The starting design was an antibody Fv set against a DUF305 domain-containing protein from a Gemmatimonadota bacterium.

Target: MKRSYSPVLLLSAFAVSLASCGGAARSAADLEALAARNRQGHSPADVRFMANMIPHHAQAVLFAGWAESHEASSSIQIFCARMVVAQRDEIVTMRSWLLERDEPAPPAEYSRMRMPADTDHHAMSGMLTEAQLNELDNARGADFDRLFLKYMITHHEGALAMVDELFSSYGGAQNDFIFKLASDMYADQTTEIEHMQVILDTYEPGW

Starting design: VH: DVQLQESGPGLVKPSQSLSLTCSVTGYSIIDIYTLNWIRQFPGNKLEWMGYIRYEGKTYYNPSLKNRVSITRDTSKNQFFLKLNSVTAEDTARYYCTRIRDHGMYWGQGTLVTVSA VL: DIVMTQSQKFMSTSVGDRVSITCKASQNVFDLLAWYQQKPGQSPKLLIYSASNRHTGVPDRFTGSGSGTDFTLTINNMKSEDLADYFCQQLLSLPLTFGAGTKLELK

In silico complex, binder last:
Amino acid sequence: MKRSYSPVLLLSAFAVSLASCGGAARSAADLEALAARNRQGHSPADVRFMANMIPHHAQAVLFAGWAESHEASSSIQIFCARMVVAQRDEIVTMRSWLLERDEPAPPAEYSRMRMPADTDHHAMSGMLTEAQLNELDNARGADFDRLFLKYMITHHEGALAMVDELFSSYGGAQNDFIFKLASDMYADQTTEIEHMQVILDTYEPGW
Amino acid sequence: DVQLQESGPGLVKPSQSLSLTCSVTGYSIIDIYTLNWIRQFPGNKLEWMGYIRYEGKTYYNPSLKNRVSITRDTSKNQFFLKLNSVTAEDTARYYCTRIRDHGMYWGQGTLVTVSA
Amino acid sequence: DIVMTQSQKFMSTSVGDRVSITCKASQNVFDLLAWYQQKPGQSPKLLIYSASNRHTGVPDRFTGSGSGTDFTLTINNMKSEDLADYFCQQLLSLPLTFGAGTKLELK
């Protein structure tokens, strides 16, 4: 089990992030260069970023996972299925990074019973409150689609803000691996926001 | 039954601005999620020019964003296209459209010719 | 920009034929694809939304299929009123983009 924290796990998760951008098999030299960069030092800002982004992603996996059971349109179900896979892969990457450095790694799955008391932090991060999760969990069909898109856009905007905070923090993202991971996440989340906005714009206003 | 009707000058001189009006009936434009302008060139090519969302935010085709603006007058239930610095390449049939149920609904279109 | 390619500019057909019109997206558009019919002198009319759903009033002989990057509009038992230009459009990403169109003609 402890050997599963090796640079190989980080390289595999990092390769998944890069595969979303290009899809080609990576060379052995590319993998070694990424492993060497990952062995660079890191900062407290890097640890906070990884530790906070894991539950953020886990919440997205939770409510994107409701698409099929909540009668979402085929477009939303397909979109959510791809998002869940990508977000889970990034959670594995971030957890492995923390565990390899003997840092506490938050759980990979989001638990509604462990909701933090500090709702101001969650509001700034774009995470859904328990009330918003209940609202979405009770919605079906087109109502689910509209609420999902609205809430997931805000949720993604929170992730972008967390990346911005990492880049503006003392010592943040000076490691090449972390810089690449956060930059790719920013680009991917930005693209997903744009897509979700266009999809939302194809619905009638429900309010 | 939402109806969209384009109006405006059919002839515009090069270097001037093209201005078109879309009159909407049967539904208030503040309740329509997006209102779009599309143009169709000679030879049938279709180009999305931009849209305005119900809250007033606009989005433009990057190829046109510096020349195009979309505005509205909610009291008249109308929205407008302005295209600056036109050339003969802007000669096209211009349509206003709305998106509903994941597809576009089109006005009748108005031909605009750019010629000296 | 997402490029929508309709490789067949013209298709010769006869009344009663089965006709298939193809559209390829340059990247995954899921099922966020619409088909439009445009007859001479008319504006485009929605036929198919979300790749496979017929718009209200569209005859059963029109069928949309595909997802991702490869899409097909099929007309079974083609009729003379189906002679028109057909366009695909993606609704995933701005700018919204259209195929160049396919014109159905009589043999």

Every structure and binding outcome described here was computed, not measured. Numbering runs sequentially along each chain. Binder residues are marked VH or VL, and unmarked residues belong to the target.

VH gripped the end of a target helix and the loop beyond it. VH Tyr33, Thr34, Tyr51 and Arg53 surrounded Asp201, while CDR-H3 lay along Thr202, Tyr203 and Glu204. VL covered His195, Val198 and Ile199, together with a second helix running through Ser74 to Arg82.

## Candidate 1: VH 100

The substitution VH p.Arg100Asn replaced a CDR-H3 arginine that lay against Glu204. Placed in the starting design, it shifted predicted binding very unfavorably. The Fv no longer had a reliable placement on the target. A long, positive side chain probably suited this acidic spot better than a short, neutral amide.

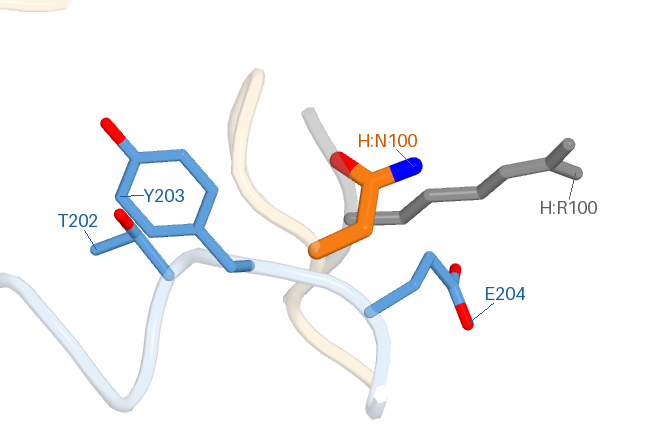
VH p.Arg100Asn overlaid on the earlier pose near Thr202, Tyr203 and Glu204, with the old side chain gray, the new one orange and target residues blue. Only one of the repeated predictions is pictured each time, with dashes for its possible hydrogen bonds; a bond that most other predictions lack is treated as absent in the text.

## Candidate 2: VL 92

VL p.Leu92Glu changed a CDR-L3 leucine resting on His195 and Ile199. With it included, the binder was expected to fall far short of the starting design. Its position on the target became uncertain. A carboxylate is costly to strip of water, and the largely nonpolar surface here presumably offered little in return.

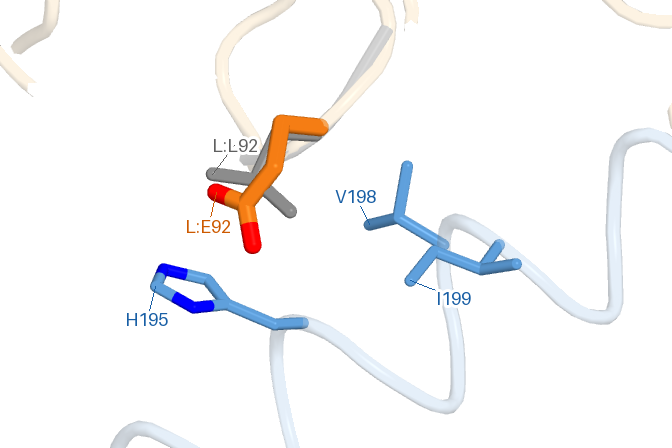
VL p.Leu92Glu overlaid on the earlier pose, with His195, Val198 and Ile199.

## Candidate 3: VH 34 and 99

VH p.Thr34Ser/p.Ile99Leu altered residues touching Asp201 and Thr202, respectively. With this pair, predicted binding weakened sharply, and no dependable arrangement of the complex emerged. Both substitutions were chemically mild, but both removed a β-branched side chain, so exact shape may have mattered. Their effects could not be separated.

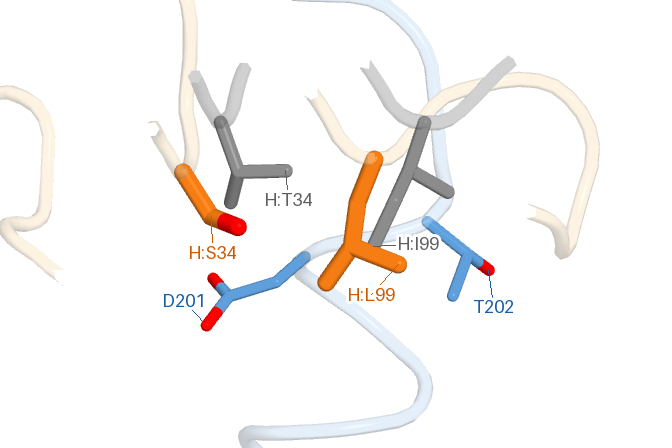
VH p.Thr34Ser/p.Ile99Leu with Asp201 and Thr202.

## Candidate 4: VH 51 and VL 92

This candidate combined VH p.Tyr51Asn with VL p.Leu92Ile. The tyrosine had leaned on Asp201 and hydrogen-bonded to it, while the leucine touched His195 and Ile199. The pair shifted modelled binding unfavorably. VL Ile92 kept both neighbors, but VH Asn51 made no lasting contact. Losing the ring beside Asp201 was a plausible cause, although the isoleucine may have contributed.

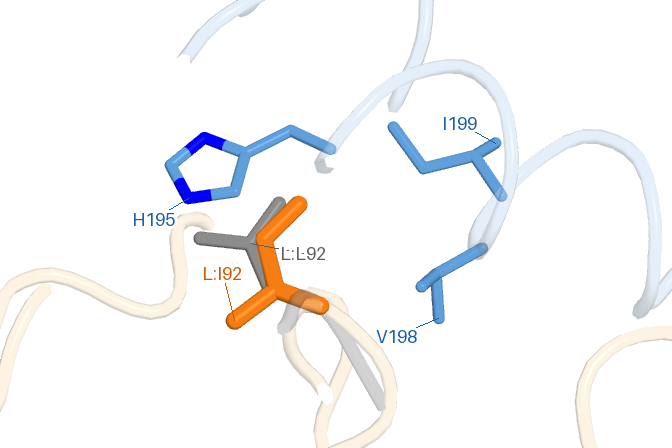
VL p.Leu92Ile with His195, Val198 and Ile199.

## Candidate 5: VH 33 and VL 94

VH p.Tyr33Trp and VL p.Leu94Met replaced residues in contact with Asp201 and Val198, respectively. Carrying both, the binder was predicted to underperform the starting design. It could not be placed with confidence, leaving no trustworthy contacts to interpret. Either the wider indole or the more flexible methionine might have disturbed the fit.

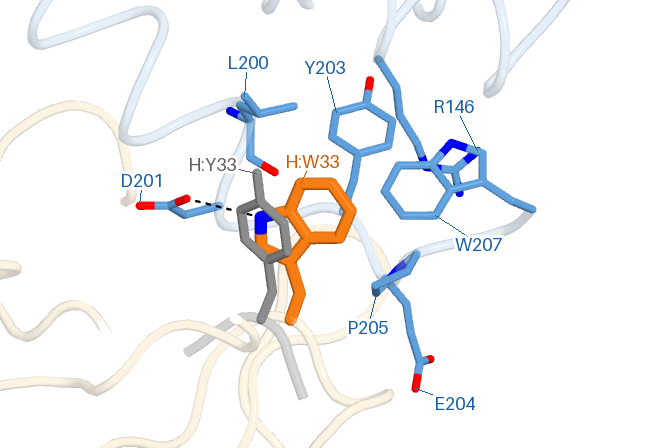
VH p.Tyr33Trp with nearby target residues, including Asp201, Tyr203, Glu204 and Pro205.

## Candidate 6: VH 31 and 54

VH p.Asp31Lys/p.Tyr54Lys changed two peripheral positions. The aspartate only grazed Glu204, and the tyrosine had no consistent target contact. With these lysines, predicted binding improved greatly, and the candidate became the current lead.

VH Lys31 still only brushed Glu204, and VH Lys54 stayed clear, so direct contacts did not explain the gain. Removing a negative charge and adding positive ones may have suited the region around Asp201 and Glu204. Neither substitution was tested alone.

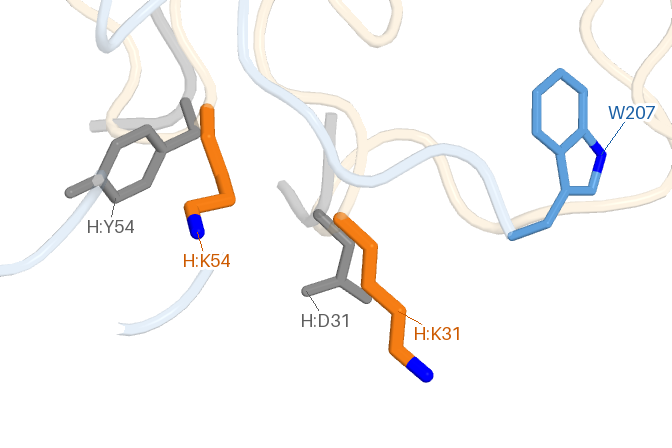
VH p.Asp31Lys/p.Tyr54Lys with Trp207.

## Candidate 7: VH 32 and VL 91

VH p.Ile32Asn was paired with VL p.Leu91Phe. The isoleucine had just reached Glu204, and the leucine rested on Thr202. Placed in the current lead, they moved predicted binding in the unfavorable direction.

VH Asn32 met Pro205, VL Phe91 stayed on Thr202, and VH Thr34 gained a hydrogen bond to the Asp201 backbone. However, VH Tyr33 lost its packing against Asp201, Tyr203 and Pro205. That loss probably outweighed the gains, whichever substitution caused it.

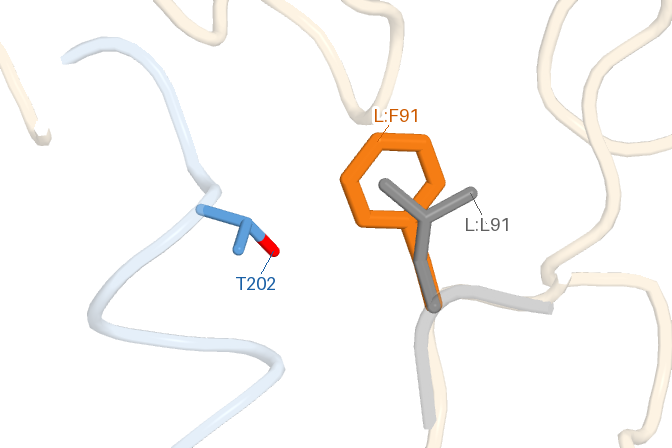
VL p.Leu91Phe with Thr202.

## Candidate 8: VL 30

VL p.Phe30Leu replaced a CDR-L1 ring that spanned Ile78, Phe79 and Arg82. With leucine there, the binder was expected to outbind the current lead, and it took over that role. VL Leu30 kept Ile78 and Phe79 while giving up Arg82. A smaller aliphatic side chain apparently fitted this hydrophobic pair more comfortably, despite reaching less of the helix.

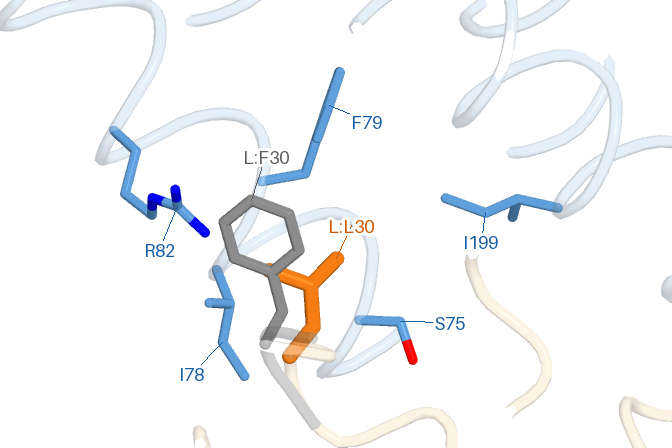
VL p.Phe30Leu with Ser75, Ile78, Phe79, Arg82 and Ile199.

## Candidate 9: VH 99

VH p.Ile99Lys changed the CDR-H3 isoleucine that sat against Thr202. With this substitution, computed binding weakened greatly.

The lysine touched Asp201 and Thr202 and hydrogen-bonded to the Val198 backbone, while VH Arg53 reached Gln197. Meanwhile, VH Arg100 left Glu204 and Gly206, and VH Asp101 lost its backbone hydrogen bond with Glu204. The compact isoleucine may have held CDR-H3 in register with the target loop, a role that would also fit candidate 3.

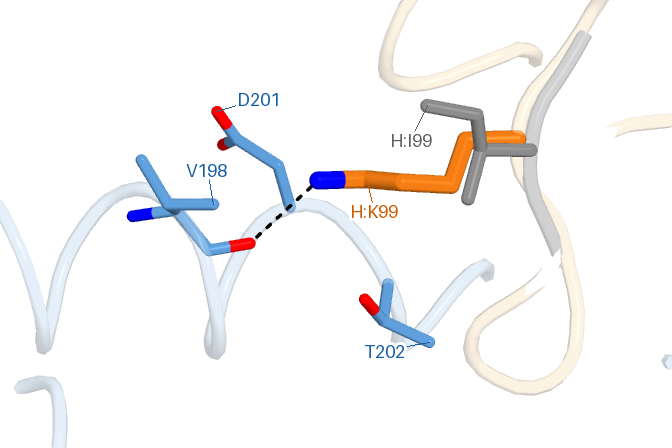
VH p.Ile99Lys with Val198, Asp201 and Thr202, the old binder overlaid on the new pose.

## Candidate 10: VH 101

VH p.Asp101Arg reversed the charge of a residue that bonded backbone to backbone with Glu204 and also hydrogen-bonded to the Gly206 backbone. In the current lead, it shifted predicted binding unfavorably.

The arginine lay against Trp207, and both bonds disappeared. VH Arg100 lost Gly206, and VH His102 lost Ile199 and a hydrogen bond to the Thr202 backbone. Here, local hydrogen bonding seemed more valuable than extra positive charge.

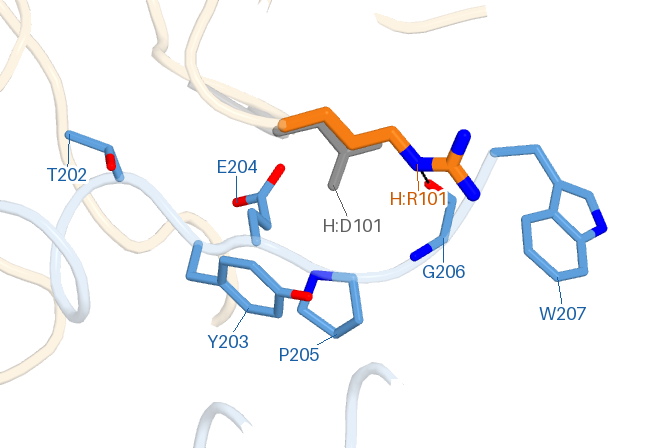
VH p.Asp101Arg with the target stretch from Thr202 to Trp207.

## Candidate 11: VL 30

VL p.Leu30Ile exchanged the leucine on Ile78 and Phe79 for its isomer. With it included, the binder was predicted to track the current lead closely, and the leucine was retained. Isoleucine kept both contacts and added Ser75, while VL Asp31 stopped packing against Ser74 and Ile78. The site appeared to accept either branching pattern.

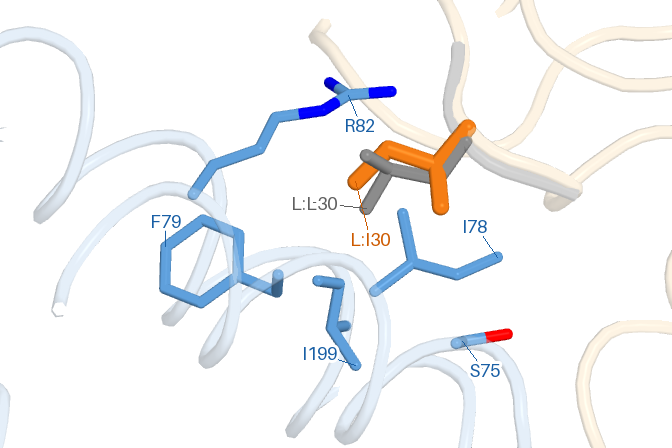
VL p.Leu30Ile with Ser75, Ile78, Phe79, Arg82 and Ile199.

## Candidate 12: VH 32 and 101

VH p.Ile32Gln/p.Asp101Arg replaced the isoleucine skimming Glu204 and the aspartate bonded to Glu204 and Gly206. With both, modelled binding weakened.

VH Gln32 only grazed Glu204, and VH Arg101 made glancing contact from Thr202 to Glu204. VH Thr34 traded packing against Asp201 for a bond to its backbone, and VL Asn28 reached Arg82. The arginine had already been unfavorable alone. VH Tyr33 also lost Asp201 and Tyr203, as in candidate 7, hinting that VH Ile32 helped position it.

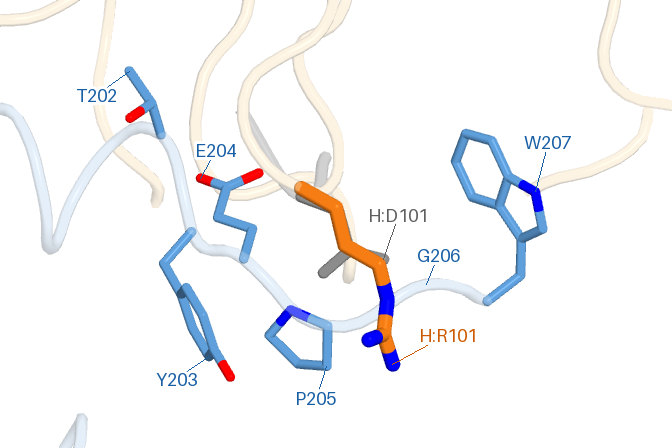
VH p.Asp101Arg with target residues Thr202 through Trp207.

## Candidate 13: VH 51

VH p.Tyr51Trp enlarged the ring that touched and hydrogen-bonded to Asp201. It left predicted binding about where it was and was not carried forward. Tryptophan lost the hydrogen bond but covered both Asp201 and Thr202, while VH Arg100 slipped off Gly206. Taken with candidate 4, this suggested that aromatic packing could stand in for the hydroxyl's bond.

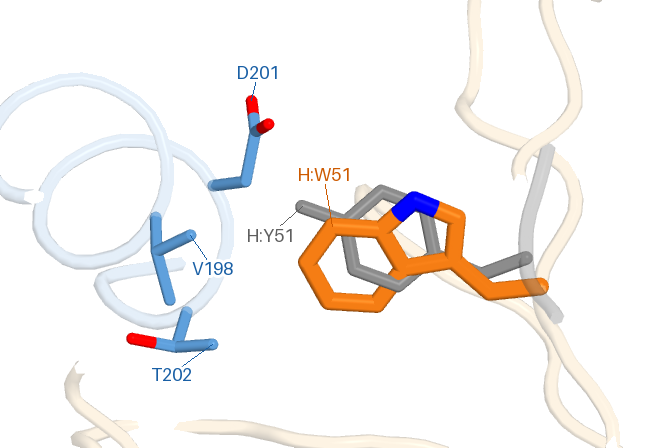
VH p.Tyr51Trp with Val198, Asp201 and Thr202.

## Candidate 14: VH 102 and VL 92

VH p.His102Lys accompanied VL p.Leu92Phe. The histidine touched Ile199, Thr202 and Tyr203 and was hydrogen-bonded to both the backbone and side chain of Thr202. The leucine rested on His195 and Ile199. With the pair included, the binder was expected to trail the current lead.

VH Lys102 kept the backbone-to-backbone bond and gained a bond to Tyr203, but lost Ile199 and the other Thr202 bonds. VL Phe92 kept its neighbors. Elsewhere, VH Arg53 reached Gln197, VH Arg100 reached Pro205 and VL Asp31 left Ile78. The imidazole's grip on Thr202 was probably missed, though the phenylalanine could have shared responsibility.

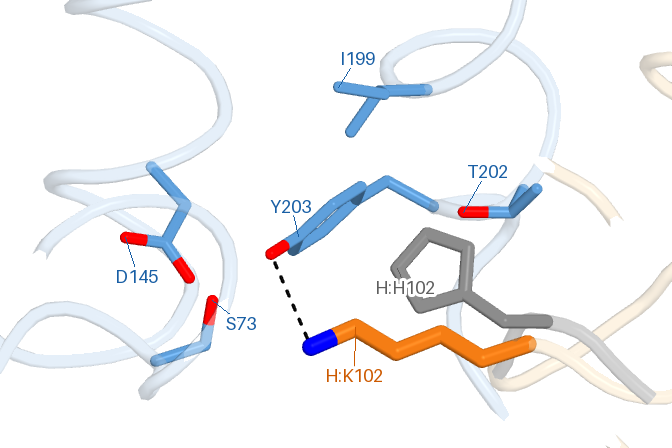
VH p.His102Lys with nearby target residues, including Ile199, Thr202 and Tyr203.

## Candidate 15: VH 53 and VL 56

VH p.Arg53Lys came with VL p.Thr56Ile. The arginine formed a salt bridge with Asp201, whereas the threonine had no persistent target contact. With both, predicted binding held steady, and the current lead was kept. Lysine preserved the salt bridge and packing, and VL Ile56 remained off the target. Either cation seemed able to serve Asp201.

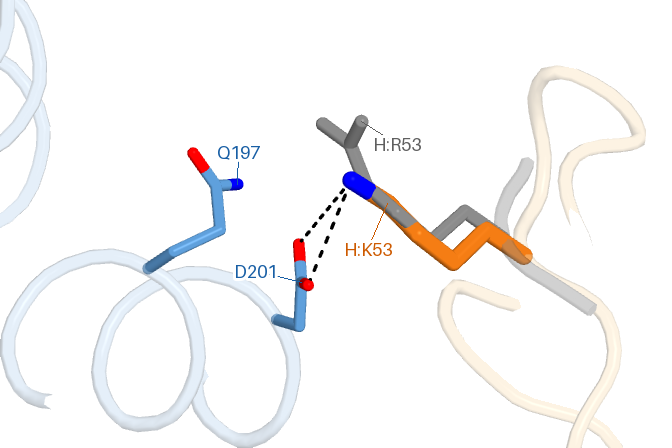
VH p.Arg53Lys with Gln197 and Asp201.

## What the predictions favored

The best design overall was candidate 8, carrying VH p.Asp31Lys/p.Tyr54Lys and VL p.Phe30Leu. It had a confidently modelled interface and was predicted to bind far better than the starting design.

Final design: VH: DVQLQESGPGLVKPSQSLSLTCSVTGYSIIKIYTLNWIRQFPGNKLEWMGYIRKEGKTYYNPSLKNRVSITRDTSKNQFFLKLNSVTAEDTARYYCTRIRDHGMYWGQGTLVTVSA VL: DIVMTQSQKFMSTSVGDRVSITCKASQNVLDLLAWYQQKPGQSPKLLIYSASNRHTGVPDRFTGSGSGTDFTLTINNMKSEDLADYFCQQLLSLPLTFGAGTKLELK

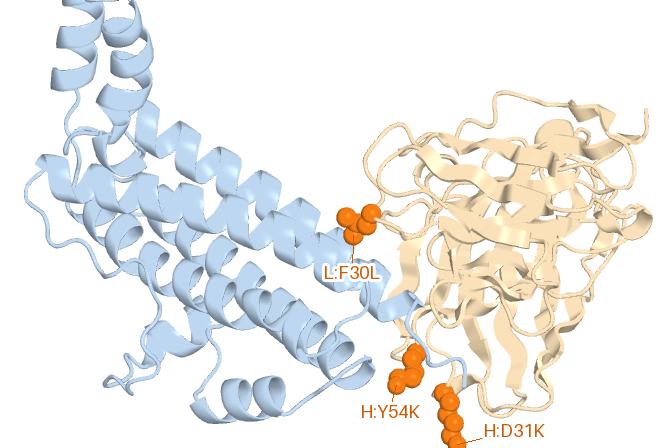
The whole final complex, with the target pale blue, the binder pale orange and side chains that differ from the start as orange spheres.

The predictions favored a close grip from Asp201 to Gly206. Around Asp201, that meant an aromatic ring at VH 51, a cation at VH 53 and undisturbed packing by VH Tyr33. In CDR-H3, they favored keeping VH Ile99 and His102 on Thr202, VH Arg100 against Glu204 and VH Asp101 bonded to the loop backbone. The salt bridge from VH Arg98 to Glu204 remained in the final design but was never tested by substitution.

On the helices, the predictions favored aliphatic side chains: leucine or isoleucine at VL 30 for Ile78 and Phe79, and leucine at VL 92 for His195 and Ile199. Lysines at the peripheral VH 31 and 54 were favored as a pair. The changes to avoid were a negative charge at VL 92, a short amide at VH 100, a long cation at VH 99 or 101, and new contacts gained at the expense of the hold on the target loop.